# Recognition of an LprI-like domain by a helical minibinder

The target is a lysozyme inhibitor LprI-like N-terminal domain-containing protein from Pseudomonadota: MKRFLLTALVAACSPLSVFASDCMDTASTQGEMNKCAHQLYKAADKQLNDTYHSVTTRLGDDAQIKKKLVAAQRNWVAFRDAECDFVAFQTAGGTVEPMVKLLCLEKVTTKRAAELQDYLDCQEGDTSCPLPPAK

The starting binder has 94 residues: GKLTEKELQEGLDNLFFIQQLYKIYKRAEAKGDKANIERLKEIMKEEAEKLKEILKNLDKAEDTEKAKKLKKRIKRAFERLKEMLKEMKKIIKQ

This is the structural model for those sequences.
């Protein structure tokens, strides 16, 4: 059976994924693709922020580990921005550049949110998990 | 006449747009979404004609430094996407 009561029932059923896929799949112009990419990134950014807040809540009052989380996240933001500038470089100066950059930002941000979600989902006794177990 | 810097930039933009259309087409194909497959083929057909016109006239472009760089970027992107474009041509002709 699935391991935990709380996880599968709330965020995983979000219609956001379905909506985001639909807007790119139905786009017919570069402008529509740019707009869709913006929506996809905003959704991924919200998902990351929500997941990050869940992580900070799980850490409670432990200031030392929270400082390490903040440092990791700041370095990740710097990586995200540099990576997506690199990825979009060949499109510089063109009307496609916003879409290419935003899709990169969405992809990298979705991956980071999944990494933080994995920390929330680890089982007690997992020495590779930085978080205490859920209540 | 001669392809302007703006027209060269539009050609490069068109090439990258075609790449995205092809990705969407492959997803529609995997889903068996027949209506979206036909819609995407029509759009890809239109964009392929624009690309063909740019490539045909590429040697007749303006001789500015920016135009020379744009021509080089177009040739490089076309080379990278060559196999995708061959497959797309087969798809459009169906």
């Amino acid at each position: 059976m699935k391991r935990f009561l709380l996880t599968a029932l709330v965020a995983a059923c979000s219609p956001l994924s379905v909506f985001a896929s639909d807007c790119m799949d139905t786009a017919s112009t570069q402008g529509e693709m740019n707009k869709c990419a913006h929506q996809l990134y905003k959704a991924a950014d919200k998902q990351l922020n929500d997941t990050y807040h869940s992580v900070t809540t799980r850490l409670g009052d432990d200031a030392q580990i929270k400082k390490k989380l903040v440092a990791a996240q700041r370095n990740w933001v710097a990586f995200r921005d540099a990576e997506c500038d690199f990825v979009a470089f060949q499109t510089a100066g063109g009307t496609v550049e916003p879409m290419v950059k935003l899709l990169c930002l969405e992809k990298v941000t979705t991956k980071r949110a999944a990494e933080l979600q994995d920390y929330l989902d680890c089982q007690e006794g997992d020495t590779s998990c930085p978080l205490p177990p859920a209540k | 006449g001669k392809l302007t810097e703006k027209e060269l930039q539009e050609g490069l933009d068109n090439l990258f747009f075609i790449q995205q259309l092809y990705k969407i087409y492959k997803r529609a194909e995997a889903k068996g979404d027949k209506a979206n497959i036909e819609r995407l083929k029509e759009i890809m057909k239109e964009e392929a004609e624009k690309l063909k016109e740019i490539l045909k006239n590429l040697d007749k472009a303006e001789d500015t430094e920016k135009a020379k760089k744009l021509k080089k970027r177009i040739k490089r992107a076309f080379e990278r996407l060559k196999e995708m474009l061959k497959e797309m041509k087969k798809i459009i002709k169906q």

The site combines two stretches of the target. One, around D25 to M33, offers an acidic side chain and backbone hydrogen-bonding partners. The other, around Q90 to M99, includes a glycine-rich loop and nonpolar side chains. The binder's first helix spans both, its second meets target D25 to S28, and its third reaches target Q90. All structures and effects on binding here are computed, not measured.

## 1. Positions 16, 20 and 31

With F16->Y, Q20->M and K31->R, the design ranks higher than the start and becomes the running best. Binder Y16 keeps the old ring's contacts with target T91 and V96 but leaves Q90. Binder M20 lies against target M33 and M99, as glutamine did, and plausibly suits these nonpolar neighbours better. Binder R31 preserves the salt bridge to target D25. The credit cannot be divided among the three.

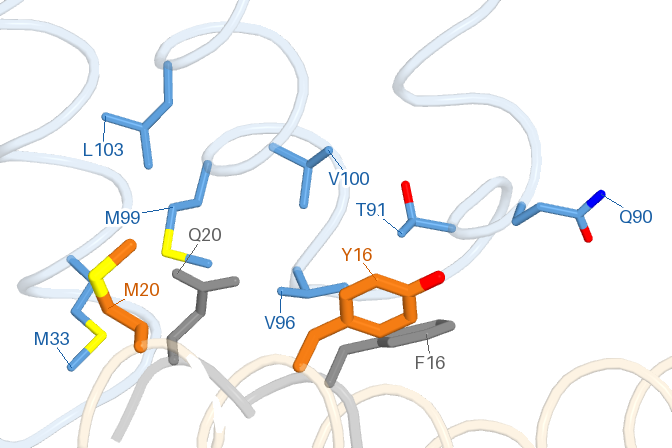
F16->Y and Q20->M near target M33, T91, V96 and M99, with old side chains gray, new ones orange and target residues blue. Here and below, any dashes link polar atoms that lie close in one sampled model; only those that persist from model to model count as bonds in the text.

## 2. Positions 17 and 39

F17->S with R39->N ranks far lower, and the model cannot place the binder reliably. Binder F17 had covered target T29, Q30 and M33, while R39 hydrogen-bonded to target S28 and the backbone of D25 and A27. Both replacements are shorter and probably cannot span those gaps.

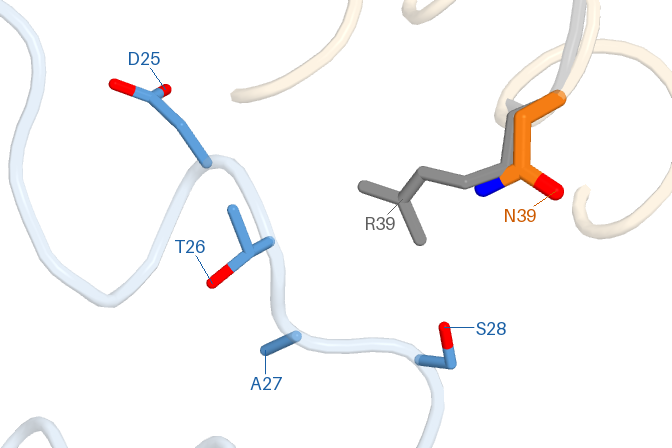
R39->N, overlaid on the earlier pose, with target D25 to S28.

## 3. Positions 36 and 73

Combining N36->F and R73->K gives a much lower ranking and an uncertain pose. A phenyl ring cannot replace the hydrogen bond from binder N36 to the backbone of target D25. Lysine keeps the charge of binder R73 but may reproduce its bond to target Q90 poorly.

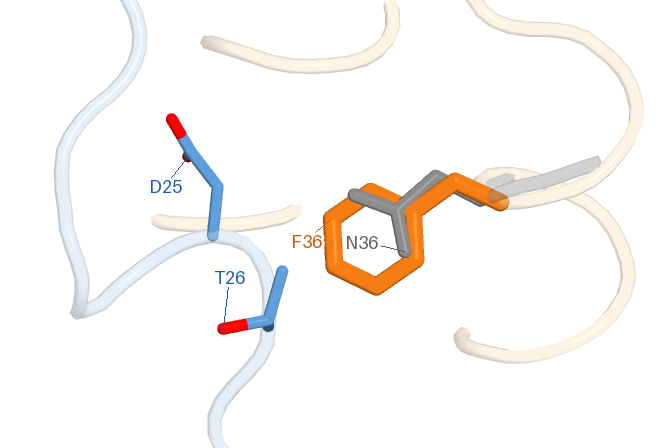
N36->F, overlaid on the earlier pose, with target D25 and T26.

## 4. Positions 9, 17 and 60

The design carrying Q9->R, F17->Y and K60->N is predicted to bind more weakly. Binder R9 and Y17 retain the old contacts and add hydrogen bonds to the target backbone at A92 and S28, respectively. Position 60 stays outside the interface. The contacts do not explain the decline, but they show that added hydrogen bonds need not bring a gain.

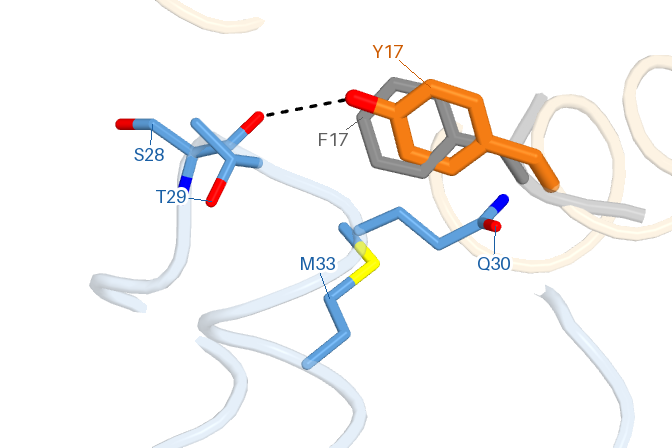
F17->Y beside target S28, T29, Q30 and M33.

## 5. Positions 17 and 18

F17->R and I18->L together rank higher, making a new running best. Binder R17 gives up the ring's contacts with target T29 and M33, hydrogen-bonds to Q30 and reaches V96. A long chain with a polar tip may suit this mixed surface. Binder L18 makes no lasting target contact, though an indirect contribution remains possible.

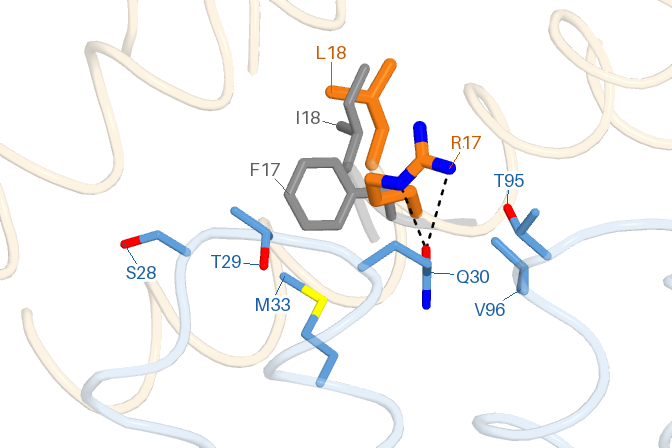
F17->R and I18->L with target T29, Q30, M33 and V96.

## 6. Positions 27, 31, 39 and 76

After R27->H, R31->Y, R39->T and R76->H, the ranking falls sharply and no dependable pose emerges. Binder R27 had paired with target D22 and D25, R31 with D25, and R39 with the stretch from D25 to S28. Binder R76 only grazed target Q90. Stripping positive charge from around the acidic patch is a likely cause.

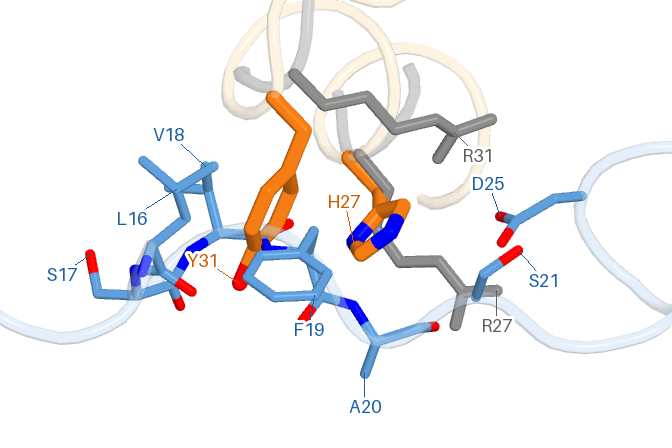
R27->H and R31->Y, overlaid on the earlier pose, near target F19, S21 and D25.

## 7. Positions 12, 24, 27 and 30

L12->A, I24->V, R27->Q and A30->S yield a design that ranks far lower, with its placement unresolved. Neutral glutamine cannot keep the salt bridges of binder R27, and valine offers less surface than I24 did to target M24 and D25. Binder positions 12 and 30 had little or no contact to lose.

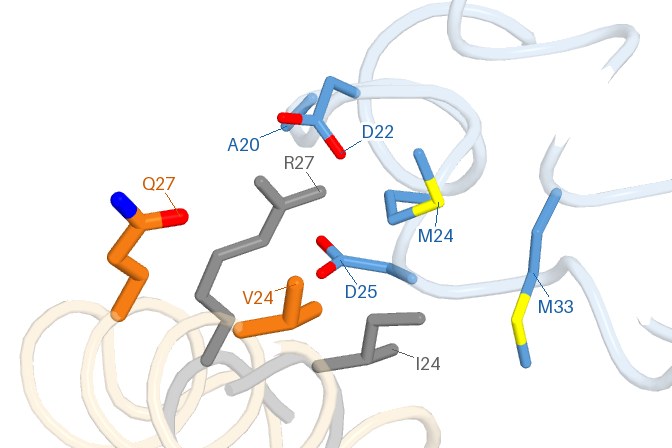
I24->V and R27->Q near target D22, M24 and D25.

## 8. Positions 17 and 27

Much weaker binding is predicted for R17->N with R27->M, and the pose is again unreliable. Asparagine is probably too short to bridge target Q30 and V96 as binder R17 did. Methionine retains much of the length of binder R27 but none of the charge that complemented target D22 and D25.

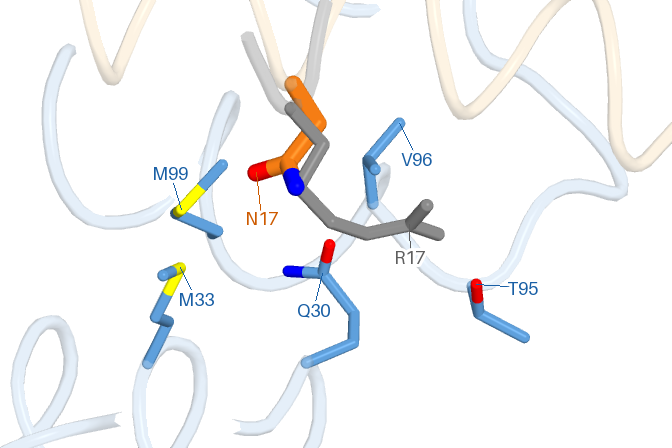
R17->N facing target Q30, M33, T95 and V96.

## 9. Positions 24, 27 and 39

The substitutions I24->L, R27->I and R39->Y rank far lower and leave the docking in doubt. Leucine reshapes the contact with target M24, isoleucine cannot form salt bridges, and tyrosine cannot match arginine's array of hydrogen-bond donors. Every design that replaces binder R27 has fared badly, although none changes it alone.

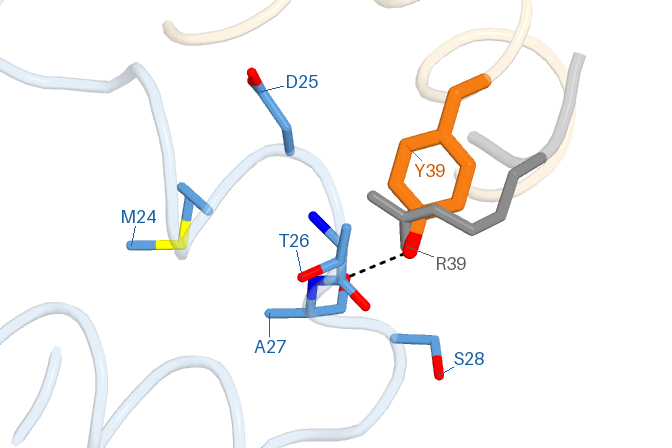
R39->Y beside target M24 to S28.

## 10. Positions 12, 21 and 30

With L12->R, L21->M and A30->V, the ranking drops steeply. Binder M21 meets target M33 as leucine did, R12 still only skims target Q90, and V30 stays clear. Small gains and losses elsewhere offer no clear explanation. The binder's own helix packing may be disturbed.

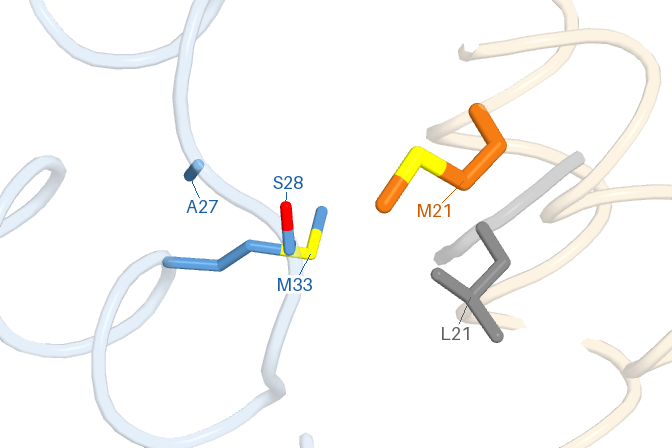
L21->M near target A27, S28 and M33.

## 11. Position 12

L12->I ranks about level with the running best and is not retained. Either isomer makes only glancing contact with target Q90. Binder R73 loses its bonds to the backbone of target Q90 and A92 without evident cost, suggesting that these are dispensable.

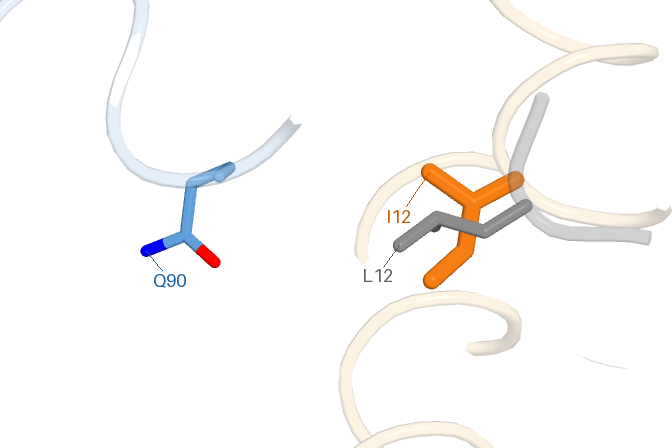
L12->I near target Q90.

## 12. Positions 13, 30 and 31

D13->G, A30->I and R31->H are predicted to weaken binding greatly. Binder D13 had hydrogen-bonded to both the backbone and side chain of target T95 while touching G94 and V96. Glycine merely brushes target V96 and may also loosen the helix. Binder H31 loses the salt bridge to target D25, and I30 adds no contact. Polar anchors thus disappear at both ends of the site.

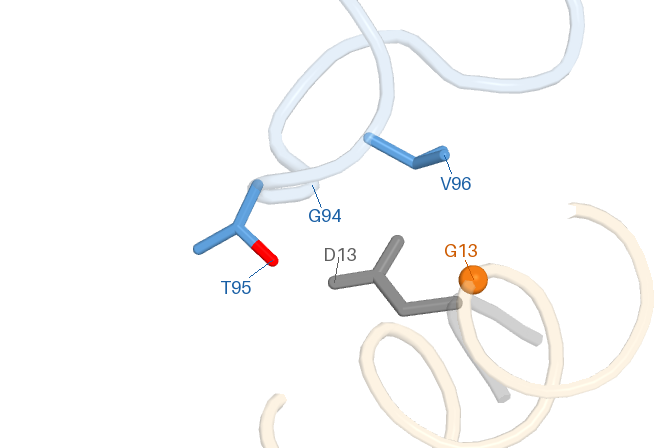
D13->G opposite target G94, T95 and V96.

## 13. Positions 14, 40, 42 and 43

The design with N14->S, L40->V, E42->G and I43->L ranks higher and takes over as the running best. Only binder position 43 touches the target, resting against S28 before and after. Elsewhere, binder Y16, M20 and N36 regain contact with target V96, M33 and the D25 backbone, respectively, while other contacts lapse. The same contacts return in design 10, so they alone cannot explain the gain.

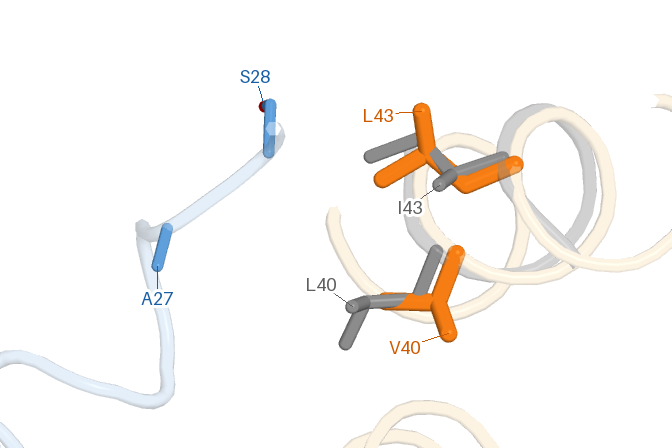
I43->L and L40->V near target A27 and S28.

## 14. Position 77

Tighter binding is predicted for A77->R, which joins the running best. Neither side chain makes lasting contact with the target. However, binder Y16 now reaches target V100, and R73 regains its bond to the Q90 backbone. The benefit appears indirect, perhaps through helix positioning or overall charge.

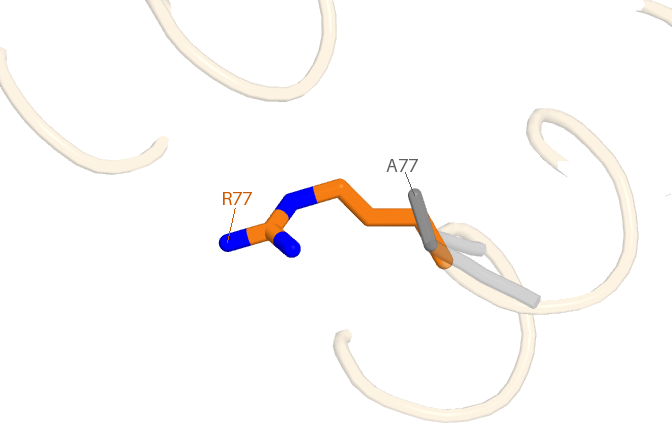
A77->R, with no target residue close enough to draw.

## 15. Position 12

Made in this new background, L12->I again leaves the ranking essentially unchanged and is set aside. Contact with target Q90 remains marginal, and binder R73 once more releases that residue's backbone. The site seems indifferent to the choice between these isomers.

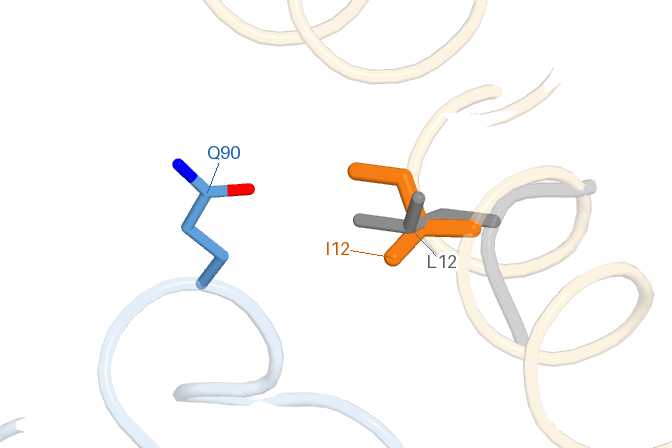
L12->I beside target Q90.

## 16. Position 39

R39->E ranks lower, so the running best stands. Glutamate loses the hydrogen bonds to target D25, A27 and S28 and the contact with T26, keeping only a faint touch on S28. A carboxylate cannot donate hydrogen bonds to backbone carbonyls and may be repelled by target D25. A new bond from binder R27 to the backbone of target A20 does not compensate. This single substitution shows the value of arginine here directly.

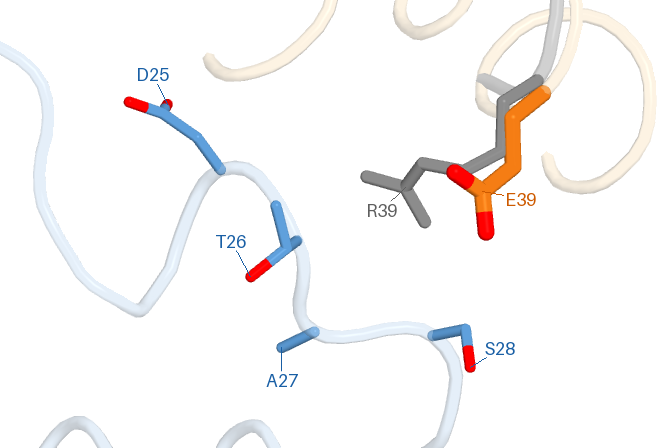
R39->E with target D25, T26, A27 and S28.

## The resulting binder and what the target favors

Design 14 is the best overall, accumulating the substitutions of designs 1, 5, 13 and 14. It ranks far above the start and has a confidently predicted interface.

Its sequence is: GKLTEKELQEGLDSLYRLQMLYKIYKRAEARGDKANIERVKGLMKEEAEKLKEILKNLDKAEDTEKAKKLKKRIKRRFERLKEMLKEMKKIIKQ

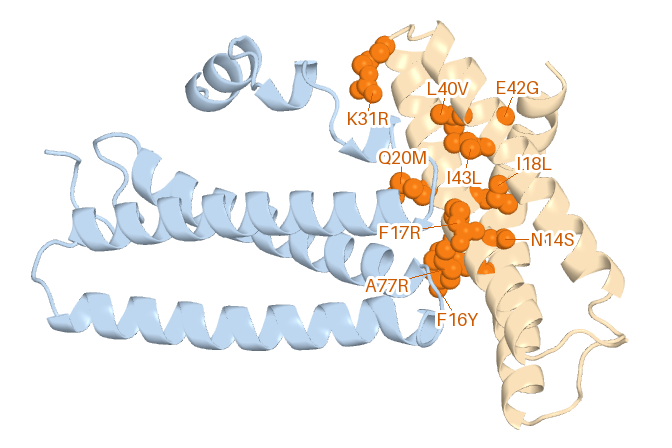
The final complex, with the target pale blue, the binder pale orange and side chains that differ from the start as orange spheres.

The predictions favor a nonpolar centre flanked by polar anchors. In the centre, binder Y16 covers target T91, V96 and V100, while M20, L21 and I24 supply nonpolar surface to the patch of target M24, M33 and M99. Arginine at binder position 17 lies along target Q30 and M33 and hydrogen-bonds to Q30 and T95.

On one flank, target D22 and D25 favor long, positive side chains at binder positions 27 and 31, with N36 and R39 bonding to the nearby backbone. On the other, binder D13 holds target T95 and R73 engages Q90. Away from the interface, arginine is preferred to alanine at binder position 77.

The predictions disfavor an acid at binder position 39, uncharged residues at 27, short side chains at 17, glycine at 13 and a bulky ring at 36. Only the first is tested in isolation; the others are inferred from designs with several substitutions.